The starting design is a 90-residue minibinder set against a putative bacterial pterin-4-alpha-carbinolamine dehydratase.

Target: MTQLLTKTEIQEQAKVLSGWTVEESKLHITRTFKDFIQAIEFVNKLVEPAESAGHHPDIKISYNKVKITLTTHDAGGLTQADFDVAQTISQIK

Starting design: MELSEEELERRIEEYYERALELAREAEDSELRRVIYKSAEILLEGAKRRNLRIALELFEVFLEEARAIVRNGESEKDLTISFSWRRRRRR

Computed backbone of the complex, before any changes:
């Protein structure tokens, strides 16, 4: 069973994770691209890392903006898996 | 329901052909270009890994692109909401 992170653990990990925010037990980032083609290209790059990690974000594309949301539904909040995937996503251009 | 790799590949090619049909139906030239390019990107990604989740992304794109074309909207109105989890829920 995957364990929820404590409030302190979340705050500590969020400090070193640039551009992400914690809200309502979820981890969010919004990336802005030139157009929809660049946005969908970025989302397409997320598929393999998310599948390899066995942990998939929620994605919303609004034309040239991609909002990525991570949470662990089975645990009811944030776990280490959310932060590990967020770090991986931050490395994708 | 689980699909075999062969069935997944067939679905990927079917989705690509549907995207080409939608692009031809789009009245706006920029929307046509965006649908063509997006379909190429999604096809390449899905074929390289033959991943079920890549097929689901392609399916959502087709649903949204069809709505945009049907309503006479532009590429700037494209919105995709995509959730893929170990257990899928709608």
């Amino acid at each position: 069973m995957t364990q929820l992170l404590t409030k302190t653990e979340i705050q500590e990990q969020a400090k070193v994770l640039s551009g992400w925010t914690v809200e309502e037990s979820k981890l969010h980032i919004t990336r802005t691209f030139k157009d929809f083609i660049q946005a969908i290209e970025f989302v397409n790059k997320l598929v393999e890392p998310a599948e390899s990690a066995g942990h998939h974000p929620d994605i919303k594309i609004s034309y040239n903006k991609v909002k990525i949301t991570l949470t662990t539904h089975d645990a009811g909040g944030l776990t280490q898996a959310d932060f590990d995937v967020a770090q991986t996503i931050s490395q994708i251009k | 329901m689980e699909l075999s790799e062969e069935e997944l590949e067939r679905r990927i090619e079917e989705y690509y052909e549907r995207a080409l049909e939608l692009a031809r139906e789009a009245e706006d030239s920029e929307l046509r270009r965006v649908i063509y390019k997006s379909a190429e990107i999604l096809l390449e990604g899905a074929k390289r890994r033959n991943l079920r989740i890549a097929l689901e992304l392609f399916e959502v794109f087709l649903e949204e692109a069809r709505a945009i074309v049907r309503n006479g909207e532009s590429e700037k109105d494209l919105t995709i909401s995509f959730s893929w989890r170990r257990r899928r829920r709608r």

The binder's second and third helices lie across a target helix running from Phe36 to Glu51. Its strand pairs with the target's Ile59 to Tyr63 through backbone hydrogen bonds. Beyond the strand, binder Trp84 rests among target Val47, His56, Pro57 and Ile59, and binder Arg85 forms a salt bridge with target Asp58. All structures and binding outcomes here are predicted, and none is measured.

## Trial 1

I80Y and S81L alter the binder's strand. Ile80 sits against the target's Phe36 and Ile61, while Ser81 only grazes its Ile59 and Lys60. The pair is predicted to impair binding severely, and no reliable complex emerges. Tyrosine may be too bulky for the hydrophobic space beside the paired strands, though either change could be responsible.

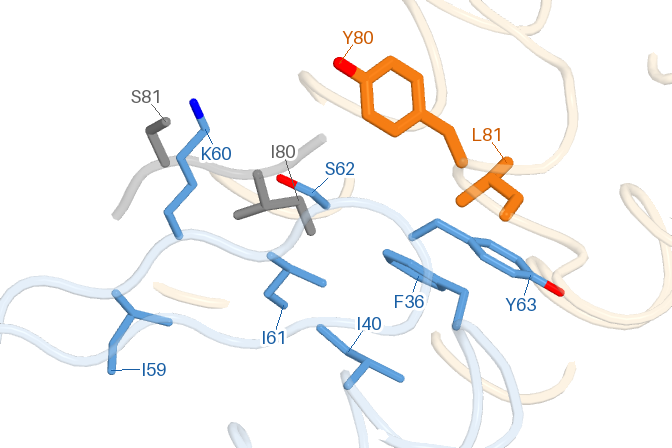
I80Y and S81L laid onto the earlier pose near target Phe36, Lys60 and Ile61, with old side chains gray, new ones orange and target residues blue. Here and below, any dashes link polar atoms that lie close in one sampled model; the description keeps to bonds found in a majority of the models.

## Trial 2

L42E replaces a helix leucine that contacts target Ile40. E75I and T79Y replace residues that skim target Tyr63 and Lys60 to Ser62, respectively. Together they are predicted to impair binding greatly. Ile75 and Tyr79 make closer contacts, but Glu42 gives up Ile40 for a hydrogen bond to target Asn44, which loses hold of binder Ile41. A charge on this hydrophobic face is the likeliest cost.

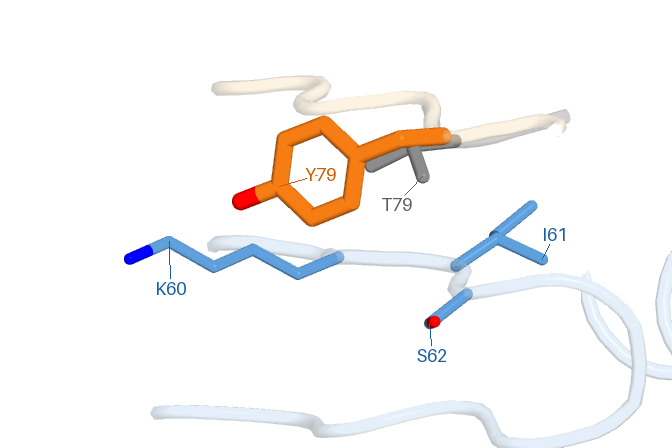
T79Y beside target Lys60, Ile61 and Ser62.

## Trial 3

K37I, I53R and W84L come next. Binder Lys37 leans on target Ile37, Ile53 brushes target Val47 and Glu51, and Trp84 occupies the hollow beside target Pro57. The set is predicted to impair binding sharply, leaving no dependable pose. Leucine probably cannot fill the space of an indole ring, but the other changes may contribute.

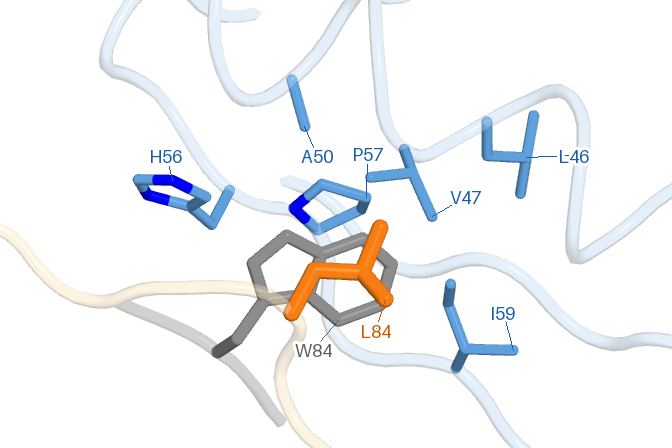
W84L among target Leu46, Val47, Ala50, His56, Pro57 and Ile59.

## Trial 4

T79F enlarges the threonine that skims the target's strand, and I80V trims the isoleucine against target Phe36 and Ile61. Predicted binding is essentially unchanged, so the starting design remains the current lead. Val80 keeps the isoleucine's partners, suggesting that a smaller branched side chain fits. Phe79 lies on target Lys60 and Ser62 as tyrosine did, so a ring here probably does not explain trial 2.

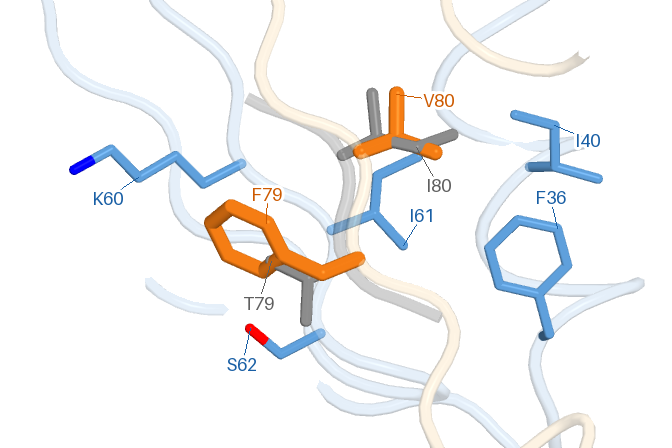
I80V and T79F near target Phe36, Lys60, Ile61 and Ser62.

## Trial 5

I53A shortens the side chain near target Val47 and Glu51. F82W replaces a residue held by a backbone hydrogen bond to target Ile59, and S83N replaces a serine bonded to target Asp58. The combination is predicted to improve binding and becomes the current lead. Trp82 keeps the backbone bond and reaches target Val43, Val47 and Ile59, while Ala53 meets Glu51 and Asn83 largely releases Asp58. The larger ring plausibly fills a gap between the target's helix and strand, though its share is not isolated.

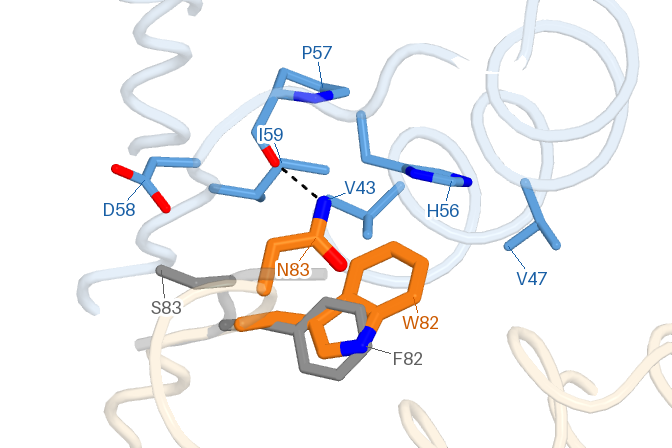
F82W and S83N near target Val43, Val47, Asp58 and Ile59.

## Trial 6

A53I restores isoleucine where alanine touches target Glu51, and I80F puts a ring where isoleucine meets target Phe36 and Ile61. These changes are predicted to impair binding. Phe80 retains those contacts and Ile53 adds target Val47, while binder Arg49 shifts and loses its salt bridge to target Glu48. Crowding at either position could account for the result.

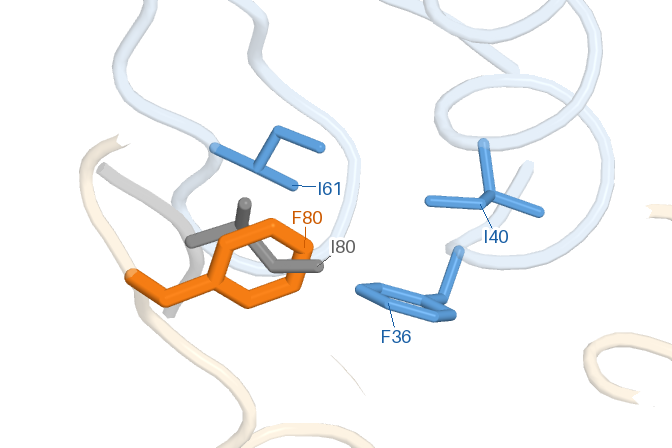
I80F beside target Phe36, Ile40 and Ile61.

## Trial 7

L57K alters a helix leucine touching target Val43, while L78F and I80V alter residues touching target Phe36. The variant is predicted to impair binding heavily and finds no trustworthy placement. Since Val80 was tolerated in trial 4, suspicion falls on burying a lysine or forcing in the larger phenylalanine.

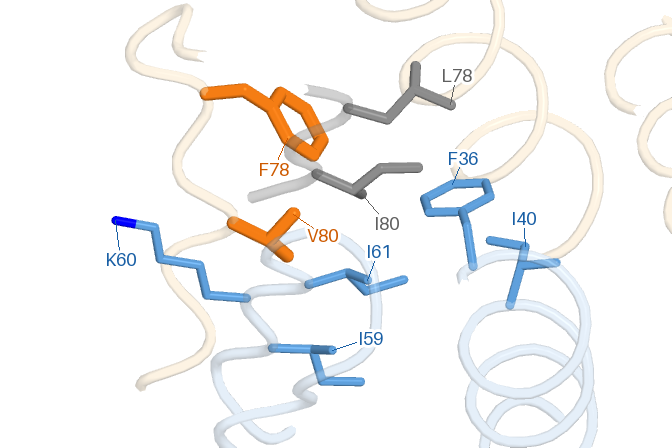
L78F and I80V laid onto the earlier pose near target Phe36, Ile40 and Ile61.

## Trial 8

N50Y and R90Q change a loop residue and the binder's last residue, neither in steady contact with the target. The pair is predicted to improve binding, giving a new current lead. Tyr50 lies against target Glu48 and Glu51 and hydrogen-bonds to Ser52, while Gln90 bonds to target His55, His56 and His73. Binder Trp84 and Arg85 gain backbone bonds to the target, although Arg49 loses its salt bridge. Extending the interface at its edges appears to outweigh that loss.

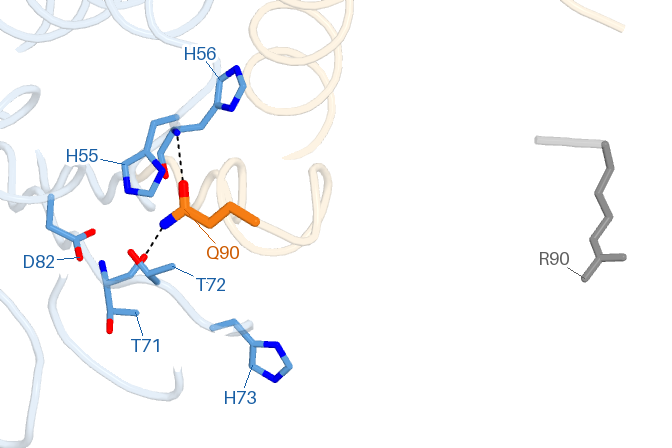
R90Q near target His55, His56 and His73, with the old binder laid onto the new pose.

## Trial 9

K37R swaps the lysine lying on target Ile37. R85A removes a side chain that spreads over target His56 to Asp58 and Thr71, with a salt bridge to Asp58. The result is predicted to leave binding much as it is, and neither change is kept. Arg37 still touches the isoleucine, and Ala85 preserves the backbone bonds to Pro57 and Asp58. Position 85 seems to matter more for its backbone than its charge.

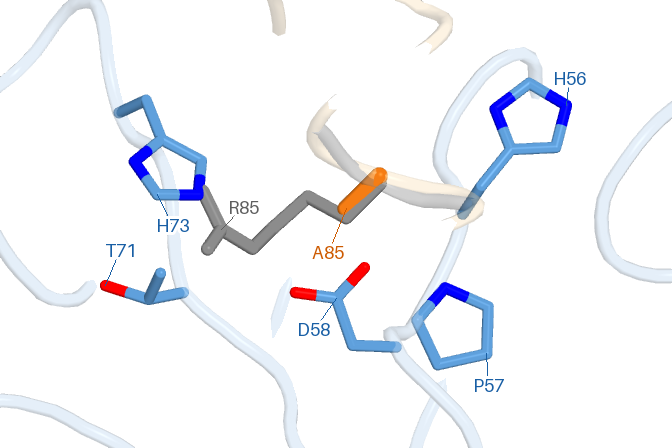
R85A near target His56, Pro57, Asp58 and Thr71.

## Trial 10

L42I reshapes the contact with target Ile40, G45L adds a side chain where glycine hardly reaches target Asn44, and R85A again removes the arginine paired with target Asp58. Together they are predicted to improve binding, and all enter the current lead. Ile42 stays on Ile40, while Leu45 covers target Asn44 and Val47. Binder Ala53 moves onto Val47 too, and Leu57 leaves target Val43. Because R85A made little apparent difference before, the gain probably comes from a closer fit between the helices.

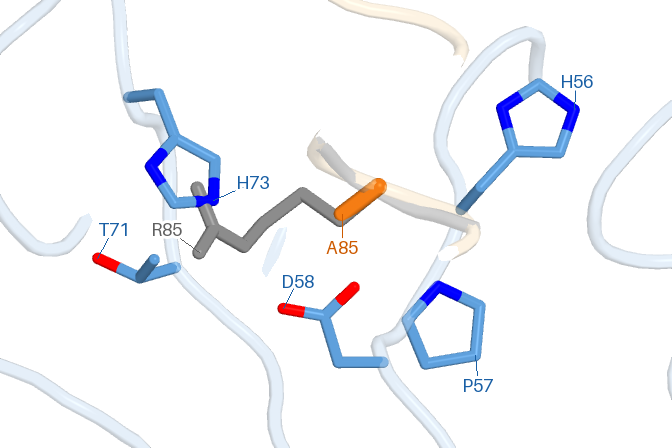
R85A in this variant, beside target Pro57, Asp58 and His73.

## Trial 11

I80Y revisits the site against target Phe36 and Ile61, joined by N83H and R89K at residues that just graze target Asp58 and Asp74, respectively. This set is predicted to impair binding markedly. Tyr80 keeps its partners and His83 bonds to Asp58, but Lys89 makes no steady contact, and the binder's second helix loses contacts with target Ile37 and Asn44. The ring may be wedging the helices apart, consistent with the earlier aromatic substitutions at 80.

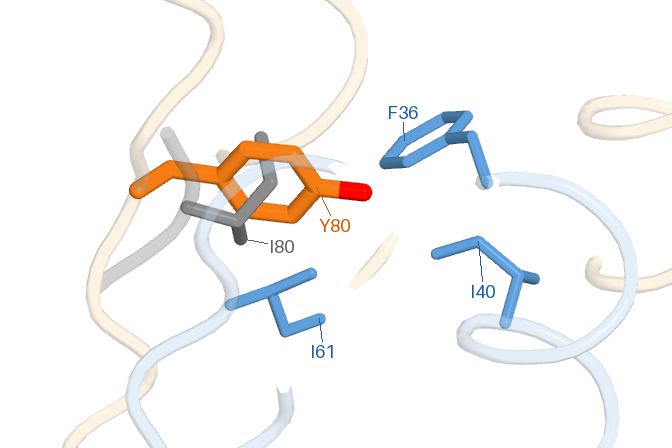
I80Y against target Phe36, Ile40 and Ile61.

## Trial 12

E44A and R89K replace binder residues that only brush target Asn44 and Asp74, respectively. No appreciable change in binding is predicted, and the current lead stands. Neither new side chain holds a steady contact. Both positions look peripheral, which makes R89K an unlikely cause of the previous result.

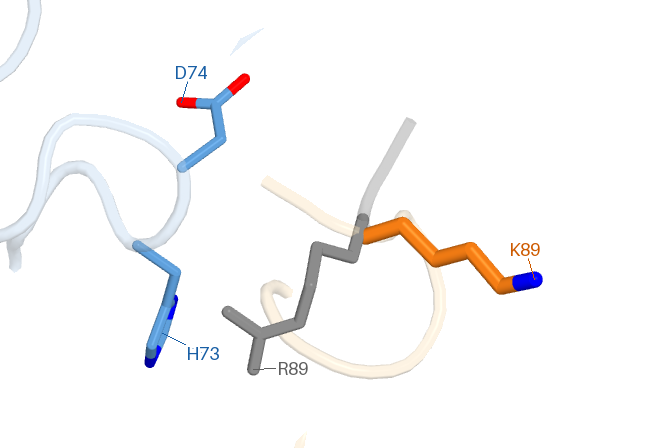
R89K near target His73 and Asp74.

## Trial 13

K37D changes the lysine on target Ile37, I80K the isoleucine on target Phe36 and Ile61, and R86K an arginine paired with target Asp58. They are predicted to impair binding drastically, with no credible complex formed. Burying a charge at position 80 is the most obvious liability, although aspartate also lacks the long carbon chain that lysine lays on the target.

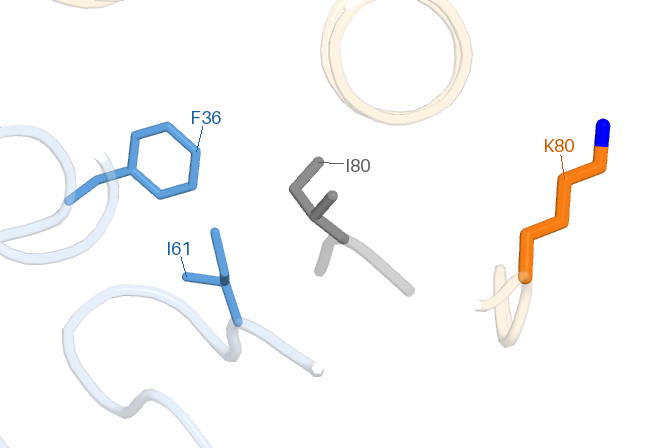
I80K laid onto the earlier pose beside target Phe36 and Ile61.

## Trial 14

L45Q puts a polar group where leucine covers target Asn44 and Val47. A85R restores arginine where alanine holds target Pro57 and Asp58. The pair is predicted to impair binding. Gln45 keeps its neighbours and adds a hydrogen bond to Asn44, but Arg85 has no steady contact, and binder Arg88 loses a salt bridge to target Glu51. The new bond may not repay the lost hydrophobic cover, though the shifted final helix could also be responsible.

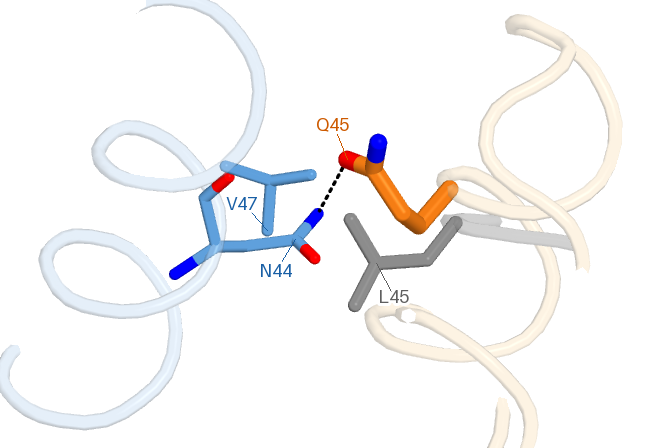
L45Q against target Asn44 and Val47.

## Trial 15

E44R reverses the charge of a residue skimming target Asn44. Q90E changes the terminal glutamine, which in the current lead only grazes target Asp74. Binding is predicted to stay about level, and the changes are dropped. Arg44 forms a salt bridge with target Glu41, while Glu90 has no steady partner. An ion pair at the rim probably adds little because water competes for both charges.

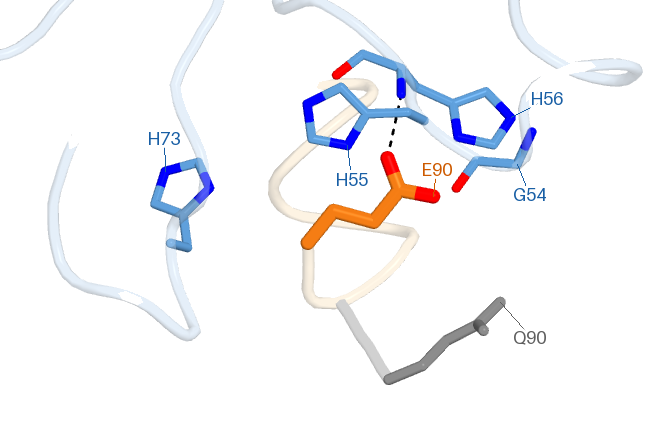
Q90E near target His55, His56 and His73, with the old binder laid onto the new pose.

## Trial 16

R33N replaces an arginine at the fringe of target Ile37, and I42S replaces the isoleucine against target Ile40. These changes are predicted to impair binding substantially. Neither new residue stays in contact, and binder Ile41 loses target Ile37, Ile40 and its bond to Asn44. As in trial 2, a polar residue at 42 seems to loosen the neighbouring helix contacts.

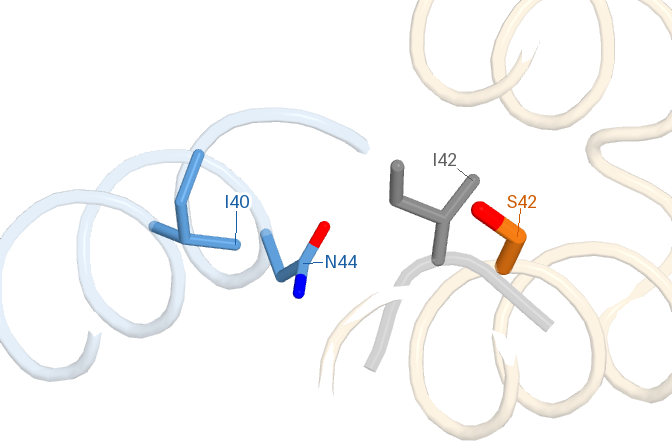
I42S near target Ile40 and Asn44.

## What the target asks of a binder

The best design comes from trial 10 and carries L42I, G45L, N50Y, I53A, F82W, S83N, R85A and R90Q. It is predicted to bind far better than the start, with a confidently modelled interface.

Final design: MELSEEELERRIEEYYERALELAREAEDSELRRVIYKSAEIILELAKRRYLRAALELFEVFLEEARAIVRNGESEKDLTISWNWARRRRQ

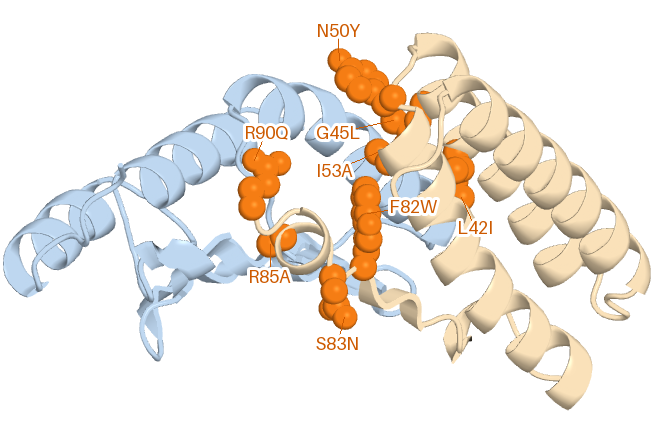
The whole final complex, with the target pale blue, the binder pale orange and side chains that differ from the start as orange spheres.

The predictions favor a hydrophobic face against the target's helix: binder Val34, Phe61 and Leu78 around target Phe36, Ile41 and an aliphatic residue at 42 against target Ile40, and Leu45 and a small Ala53 over target Val47. Binder Tyr50 extends this face to target Glu48 and Glu51.

They also favor a strand paired with the target's Ile59 to Tyr63, carrying a compact branched side chain at binder position 80 and tryptophans at 82 and 84 to fill the space around target Val43, Val47, Pro57 and Ile59. Alanine suffices at 85, where the backbone holds target Pro57 and Asp58. Binder Arg86 and Arg88 supply salt bridges, while positions 44 and 89 appear tolerant.

Since changes were always tested in groups, the warnings are inferences. The predictions argue against rings or charge at binder position 80, polar residues at 42, 45 or 57, and a smaller side chain at 84. Extra hydrogen bonds at the margins do not appear to compensate for a disturbed hydrophobic fit.